# Reading edits to a minibinder for a copper-binding protein

The starting design is a helical minibinder of 77 residues, and it has no reliably predicted way of sitting on its target, a four-helix bundle copper-binding protein from Persephonella sp. (possibly just one domain). Every structure and binding effect here is a computed estimate, and none has been measured.

Target: MSKKLKFGLINLIFFKLSFAQSISELQIKYQKLACKILEKSYQTCFEASQRLNIFKDSDGCNELSLEILSATVEEYKKTDKAFMELAKRASIVCFKACMGDDEVLNNIRNECNTR

Starting binder: MPFFSEEDIEKSKNKNFEVMLKAGEELFKILYDESLSKEEKEKLFDEAIEEARENYGISERSYQFLQSIKKDLLKYL

The two are predicted to dock like this:
Amino acid sequence: MSKKLKFGLINLIFFKLSFAQSISELQIKYQKLACKILEKSYQTCFEASQRLNIFKDSDGCNELSLEILSATVEEYKKTDKAFMELAKRASIVCFKACMGDDEVLNNIRNECNTR
Amino acid sequence: MPFFSEEDIEKSKNKNFEVMLKAGEELFKILYDESLSKEEKEKLFDEAIEEARENYGISERSYQFLQSIKKDLLKYL
Repeated sequence: MSKKLKFGLINLIFFKLSFAQSISELQIKYQKLACKILEKSYQTCFEASQRLNIFKDSDGCNELSLEILSATVEEYKKTDKAFMELAKRASIVCFKACMGDDEVLNNIRNECNTR
Repeated sequence: MPFFSEEDIEKSKNKNFEVMLKAGEELFKILYDESLSKEEKEKLFDEAIEEARENYGISERSYQFLQSIKKDLLKYL
């Protein structure tokens, strides 16, 4: 194997590694934003479900979760695919919190462990 | 004895939520689409809400809630 071919292959490997590191940094920043949104959604909807007397009322919880979707999209003014998936996930968390699903809180805490 | 199991009832509640979430997502994508005129957005709002009713069979309460969302969104136009 010539020195030029081996050198070119090594440079391609370093380029791929640098690109992968940049993606990882974007994923970390996105995860922190996602954690804030999901934690806010849980707390807001659990509290609201009690205040509005709709706890475990599937119709009321459905409506509340759509209000969370609206509030999330309106706060960030974003509708790209990645953000809409996050906003939809926030609505799912809201619905589950309103319906009394305690497991969803544990899942959020596990994903959002920053220690 | 109920005609439907608890699993069937829970599955129906989750399905209605999923349809409503999909409809809500579509309404906001329409609202923020700068290539659409005000009149085009209103037509697309109506089409999205009617698709949820006609093709997925959401409850009357859910349909009226989507209509109230549409009314609020028209204020941004």

Each design is made from and compared with the parent sequence, the best so far. Edits are always to the binder, and target residues are marked as such.

## Design 1

How does F28L+A48V+Y76Q affect predicted affinity for the target?

It increases greatly, and this becomes the parent sequence. The binder now has a defined pose, with L28 on helix 2 resting against target L69, S70 and V73, a largely nonpolar patch suited to leucine. V48 and Q76 make no lasting contact. L28 is the likeliest contributor, but the edits arrive together and cannot be credited separately.

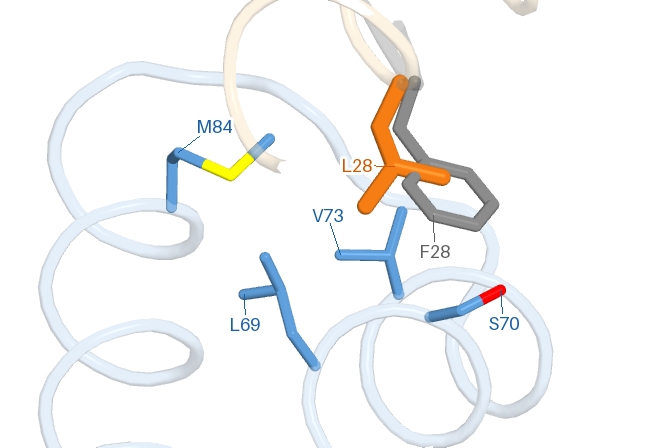
F28L beside target L69, S70, V73 and M84, with the old side chain gray, the new one orange and target residues blue. Throughout, dashed lines are the polar contacts of just the one model drawn; the text follows the consensus of the predictions, so the two can differ.

## Design 2

Is E25D+Y32F+F65Y predicted to improve on the parent sequence?

No, it is a large step backward. In the parent, E25 forms a salt bridge with target K88, Y32 lies against target V73 and T79, and F65 covers target E63 and L66. The variant has no dependable pose, so its contacts cannot show which edit is responsible.

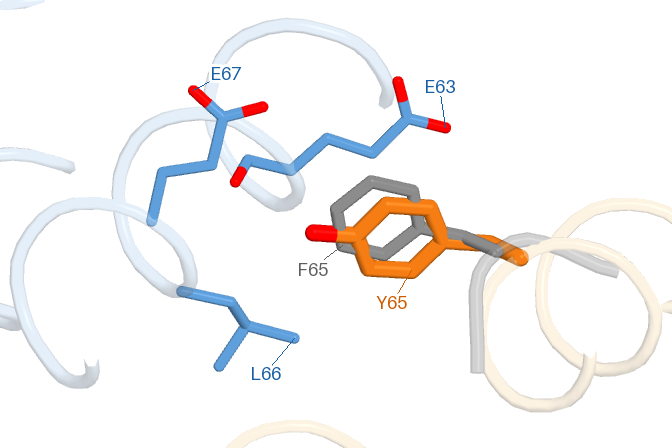
F65Y overlaid on the parent's pose, near target E63, L66 and E67.

## Design 3

Suppose someone swaps in K13M+L21Y+R61K. Is that an upgrade for predicted binding?

No, a severe downgrade, with no clear placement on the target. The parent's K13 touches target S58, L21 nestles among target L69, K88 and I92, and R61 pairs with target E63. Tyrosine may be too bulky for the leucine's site, and lysine may pair less well than arginine, but neither idea is tested alone.

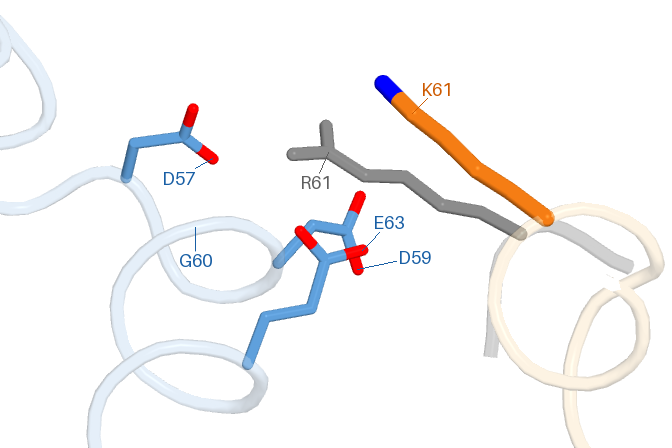
R61K overlaid on the parent's pose, near target D57, D59, G60 and E63.

## Design 4

Suppose F65Y is present by itself. Is the binder expected to become poorer?

No, it is about as good as before, and the edit is not kept. This helix 4 ring still covers target E63 and L66, and tyrosine adds a hydrogen bond to the E63 backbone without evident gain. F65Y alone therefore does not explain Design 2.

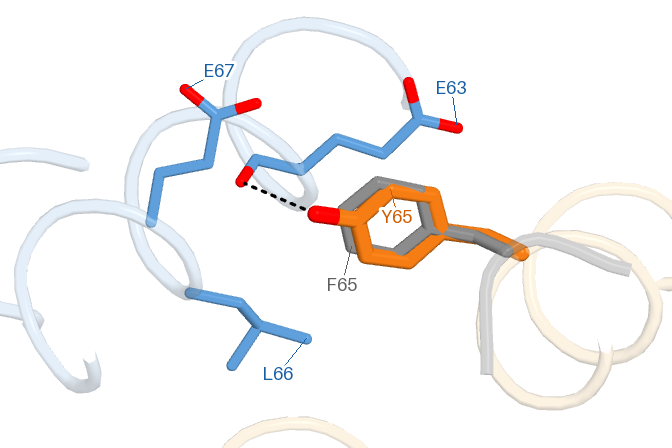
F65Y beside target E63, L66 and E67.

## Design 5

What does F17E+Y32H+F65H do to computed affinity?

It falls sharply, and the pose becomes uncertain. The parent's F17, on helix 2, sits among target N62, S65, I92 and F95. Putting a charge against that isoleucine and phenylalanine is plausibly costly, although the histidines also alter rings at the interface and may contribute.

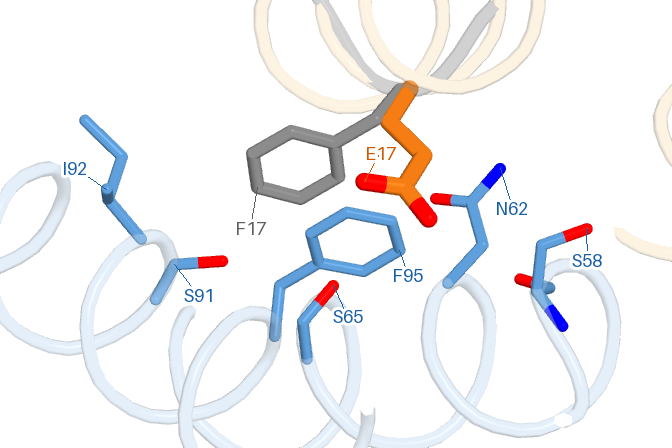
F17E overlaid on the parent's pose, near target N62, S65, I92 and F95.

## Design 6

Does the prediction favor F17L+E25D+L28W over the parent sequence?

No, it falls far behind. The binder adopts a different pose: L17 only grazes target T44 and I68, D25 pairs with target R51, and W28 touches target N53 and hydrogen bonds to the R51 backbone. Shrinking one hydrophobic side chain while enlarging another may spoil the original fit, and the new contacts do not appear to compensate.

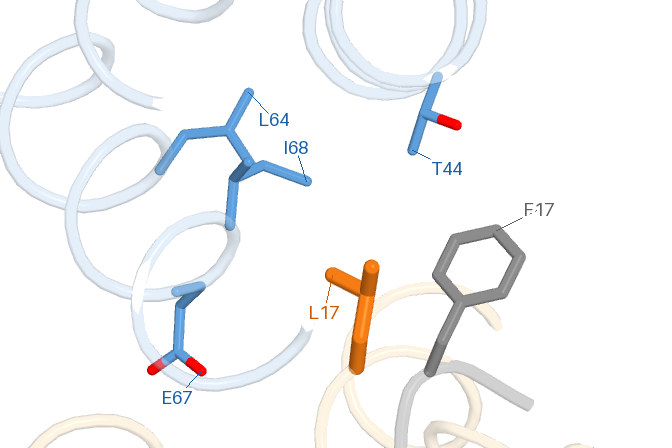
F17L with the old binder overlaid on the new pose, near target T44, L64, E67 and I68.

## Design 7

Would swapping in S59D+R61L+Q76W be a predicted upgrade?

No, a major downgrade, leaving no trustworthy pose. The parent's loop residue S59 brushes target D59, R61 forms a salt bridge with target E63, and Q76 has no stable partner. Adding an acid and removing a base beside this acidic patch is a plausible cause, though the tryptophan cannot be ruled out.

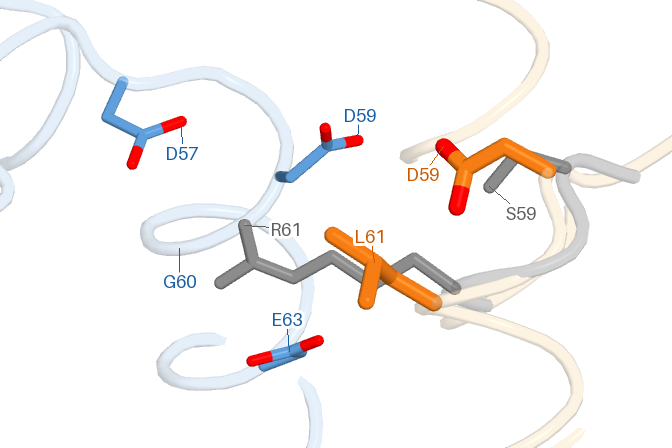
R61L and S59D overlaid on the parent's pose, near target D57, D59, G60 and E63.

## Design 8

With L31K present, is predicted binding poorer?

No, it is much better, and this becomes the parent sequence. L31, on helix 2, makes no consistent target contact, whereas K31 forms a salt bridge with target E74. As the only edit, it earns the credit, probably by placing a long, positive side chain within reach of an acid. Binder F17 loses its contact with target S65 along the way.

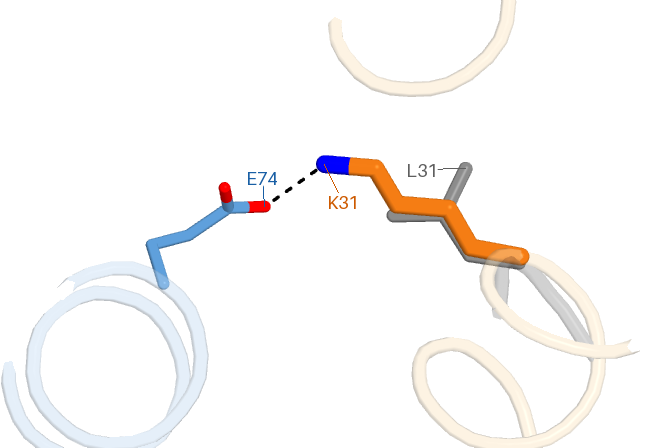
L31K beside target E74.

## Design 9

How does modelled affinity respond to N16I+F17H+R61K?

It decreases greatly. Position 16 skims target N62 as either residue. H17 hydrogen bonds to target N62 and still meets F95, but loses the phenylalanine's contact with I92. K61 stays against target D59 but gives up the salt bridge to E63. The loss of nonpolar packing and of a charge pair may both matter.

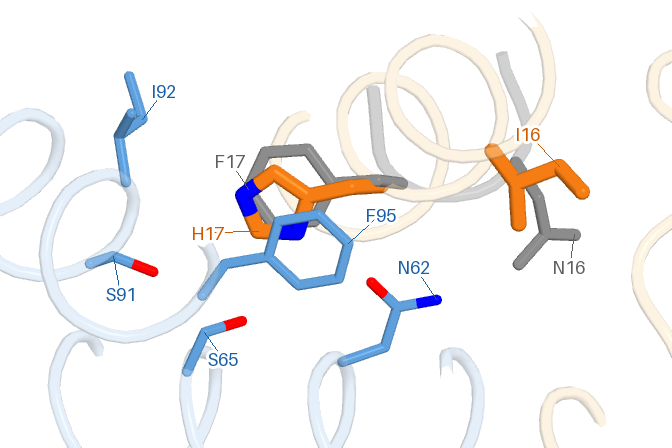
F17H and N16I near target N62, S65, I92 and F95.

## Design 10

Is the N55K variant a predicted improvement?

No, it is roughly equal, and the parent sequence stays. Position 55, on helix 3, has no regular contact with the target as asparagine or lysine. Binder N16 picks up a hydrogen bond to target N62, to no evident benefit.

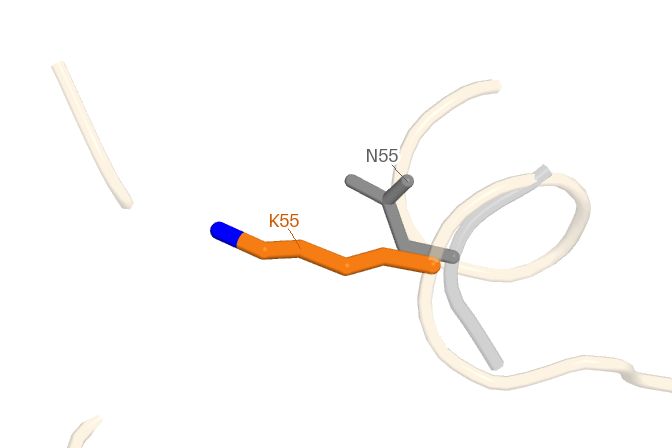
N55K, with no target residue close enough to draw.

## Design 11

Suppose someone swaps in E25D alone. Does predicted binding get an upgrade?

No, a downgrade. Like glutamate, aspartate at this helix 2 position touches target M84 and K88 and forms the salt bridge with K88. It even avoids glutamate's closeness to the like-charged target E85. The contacts do not explain the loss, though a shorter side chain may pack less snugly, and aspartate is generally less favorable in helices.

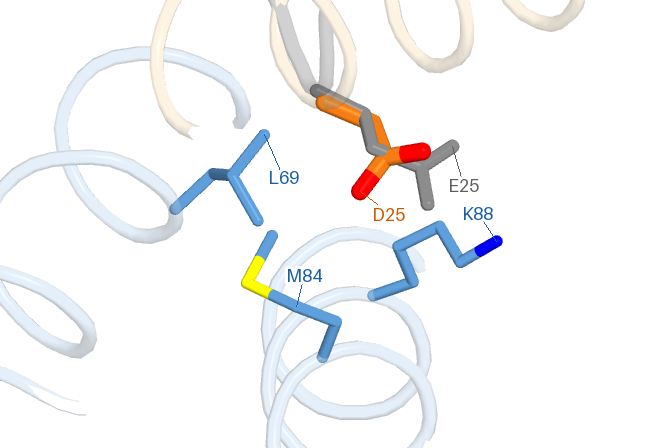
E25D beside target L69, M84 and K88.

## Design 12

Suppose N16E+F17H+E26A is present. Does the binder become poorer in the prediction?

Yes, it does. Position 16 still only grazes target N62, and position 26 has no steady partner either way. Binder Y32 gains contact with target K77. H17 again hydrogen bonds to target N62 while losing I92, which makes it the main suspect. With R61 intact, the drop is smaller than in Design 9, though other edits differ too.

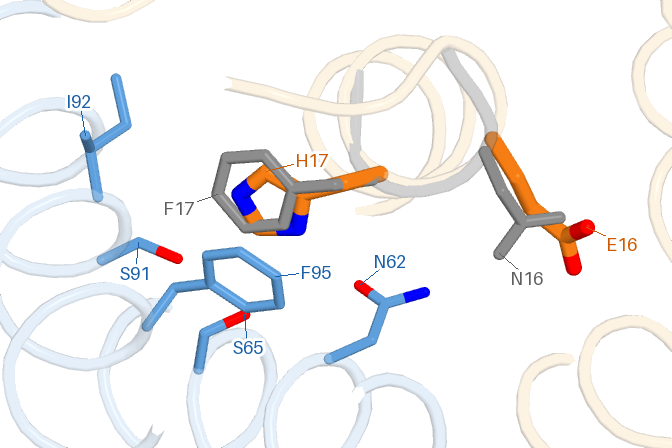
F17H and N16E near target N62, S65, I92 and F95.

## Design 13

What is the predicted effect of F17E+M20F+L28F on affinity?

A steep decrease, with no settled pose. All three edits fall on the binding face of helix 2. Glutamate replaces the ring against target I92 and F95, while stiff rings replace M20 against target N62 and L66, and L28 against target L69, S70 and V73. Buried charge, crowding or both could be responsible.

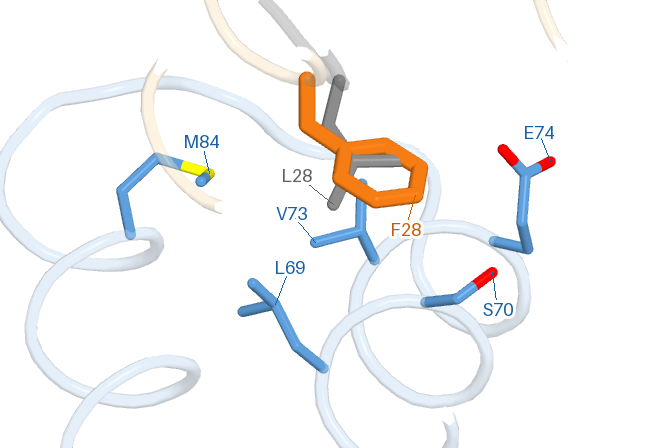
L28F near target L69, S70, V73, E74 and M84.

## Design 14

Is E25I+Y32F+F65H expected to outdo the parent sequence?

No, the two are about level, and the edits are not kept. I25 gives up the salt bridge with target K88, but keeps touching M84 and K88 and adds L69. F32 loses tyrosine's hydrogen bond to target E74 while lying against V73, E74, K77 and T79. H65 keeps target E63 and L66. Extra packing may offset the lost polar bonds.

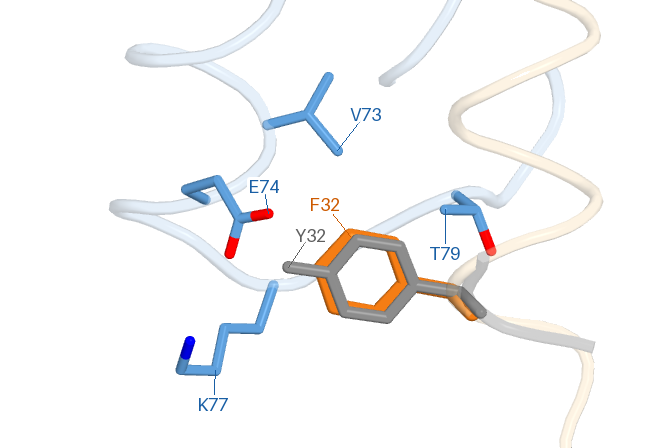
Y32F beside target V73, E74, K77 and T79.

## Design 15

If someone swaps in S5D+N16Y+N55K, is that a predicted upgrade?

Yes, and it becomes the parent sequence. Positions 5 and 55 make no lasting target contact before or after, and Y16 only brushes target N62, as asparagine does. The gains appear in a binder loop: K13 meets target M99, and N14 hydrogen bonds to target D59 and the S58 backbone. N55K alone changes little in Design 10, so the other edits, or the combination, may act indirectly by settling this loop.

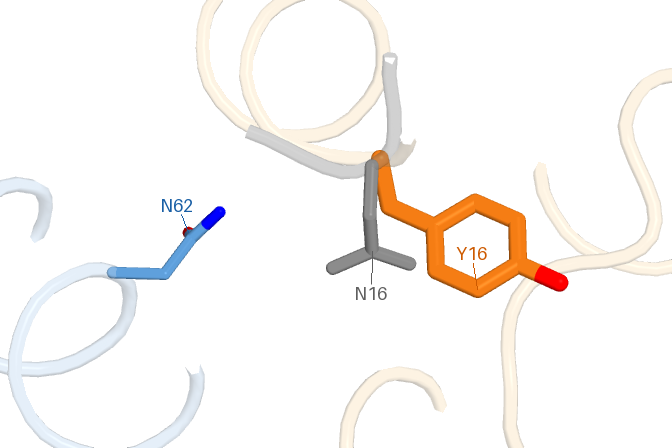
N16Y beside target N62.

## Design 16

Does E25Y+L73M+Q76Y make for a poorer binder in the model?

Yes, a poorer one. Y25 still touches target M84 and K88 but has no salt bridge. On helix 4, M73 loses leucine's faint contact with target E74, and Y76 loses the hydrogen bond that Q76 now makes to it. The pose shifts, separating binder I9, N14 and L28 from target I92, D59 and V73, respectively. The bulky Y25 may displace helix 2, but it is not tested alone.

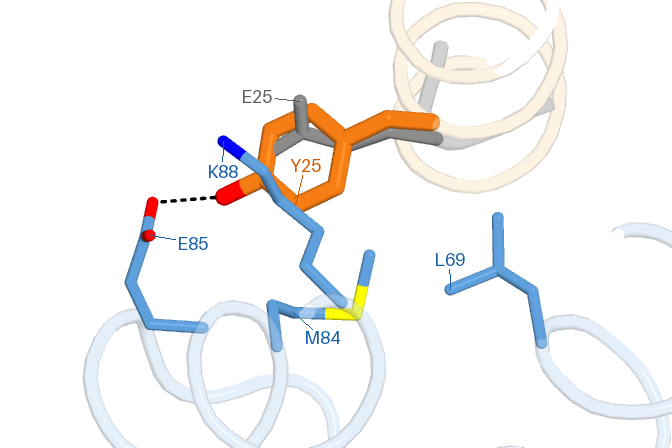
E25Y beside target L69, M84, E85 and K88.

## Design 17

How does F4V+D8H+Q76M change the expected affinity?

There is no discernible effect, so the parent sequence stays. F4 lies against target L38, R89 and I108, whereas V4 only skims target V93 and V104. H8 loses the backbone hydrogen bond to target K96, and M76 loses the bond to target E74. Meanwhile, binder F3 reaches target A34 and binder Y32 hydrogen bonds to target E74. These gains may compensate, or the lost contacts may matter little.

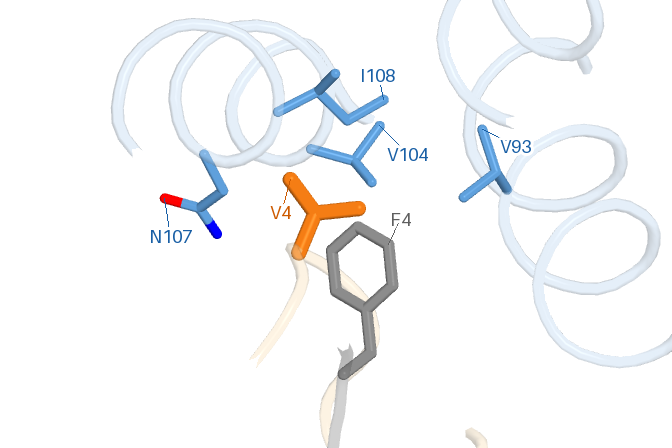
F4V with the old binder overlaid on the new pose, near target V93, V104, N107 and I108.

## Design 18

Is Y16N+L28F+Q76Y predicted to beat the parent sequence?

No, it is a step backward. F28 keeps target S70 and V73 but trades L69 for E74, and Y76 drops the hydrogen bond to target E74, although binder Y32 gains one. N16 still grazes target N62, while binder I9, K13 and N14 lose contacts with target I92, M99 and S58. This fits with L28 and Y16 being helpful, without isolating either.

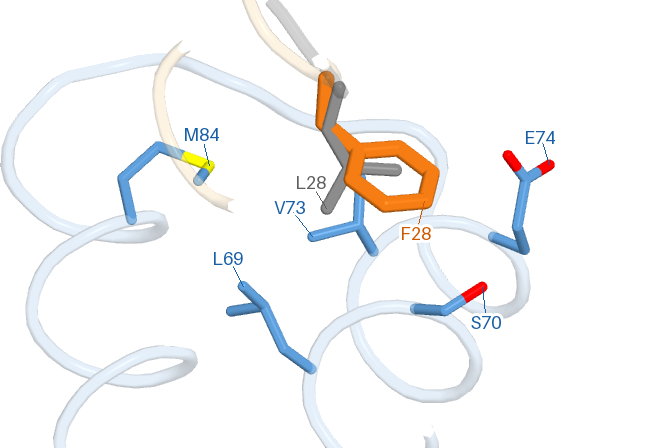
L28F beside target L69, S70, V73, E74 and M84.

## Design 19

Would swapping in D8E upgrade the computed binding?

No, it is more of a wash, and the edit is not kept. On helix 1, D8 hydrogen bonds through its backbone to target K96, which E8 only grazes. As in Design 17, that bond seems dispensable.

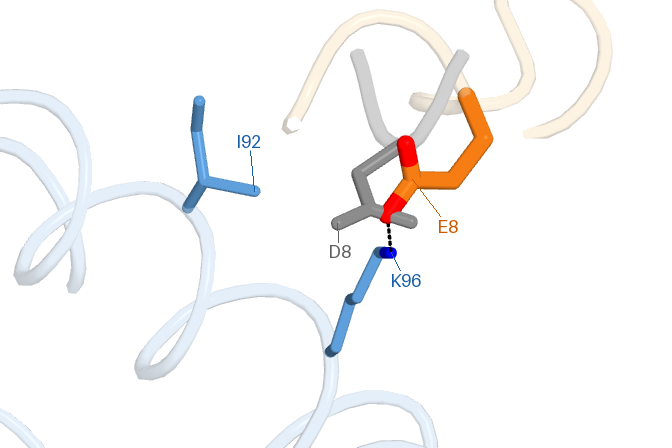
D8E beside target I92 and K96.

## The best design and what the target wants

Design 15 is the best overall, with a confidently modelled interface and far better predicted binding than the start. It carries F28L+A48V+Y76Q, then L31K, then S5D+N16Y+N55K.

Final binder: MPFFDEEDIEKSKNKYFEVMLKAGEELLKIKYDESLSKEEKEKLFDEVIEEAREKYGISERSYQFLQSIKKDLLKQL

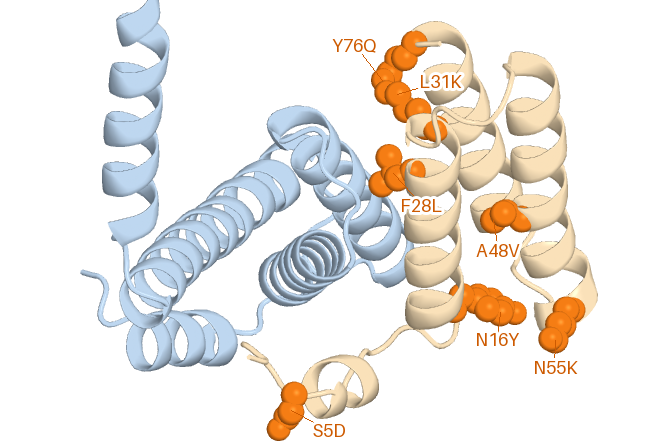
The whole final complex, with the target pale blue, the binder pale orange and side chains that differ from the start as orange spheres.

The predictions favor a well-fitted hydrophobic face on binder helix 2: F17 against target I92 and F95, M20 against target L66, L21 against target K88 and I92, and L28 against target L69, S70 and V73. Every design that replaces one of these fares worse, though always with other edits present.

Around that face, they favor positive side chains opposite the target's acids. K31 facing target E74 is the clearest single gain, and R61 facing target E63 appears worth keeping. Position 25, against target M84 and K88, suits glutamate and seems to tolerate isoleucine. Positions 32 and 65 accept more than one kind of ring. Y16 accompanies better contacts in the neighboring loop, where N14 bonds to target S58 and D59. F3 and F4 add packing near target L38 and R89, although positions 4, 8 and 76 can change together at little predicted cost.

The predictions argue against polar or smaller side chains at binder position 17, bulky rings at 20, 21 and 28, aspartate and perhaps tyrosine at 25, and less positive charge near target D59 and E63. They also give little reward for an extra hydrogen bond, especially when it comes at the expense of hydrophobic packing.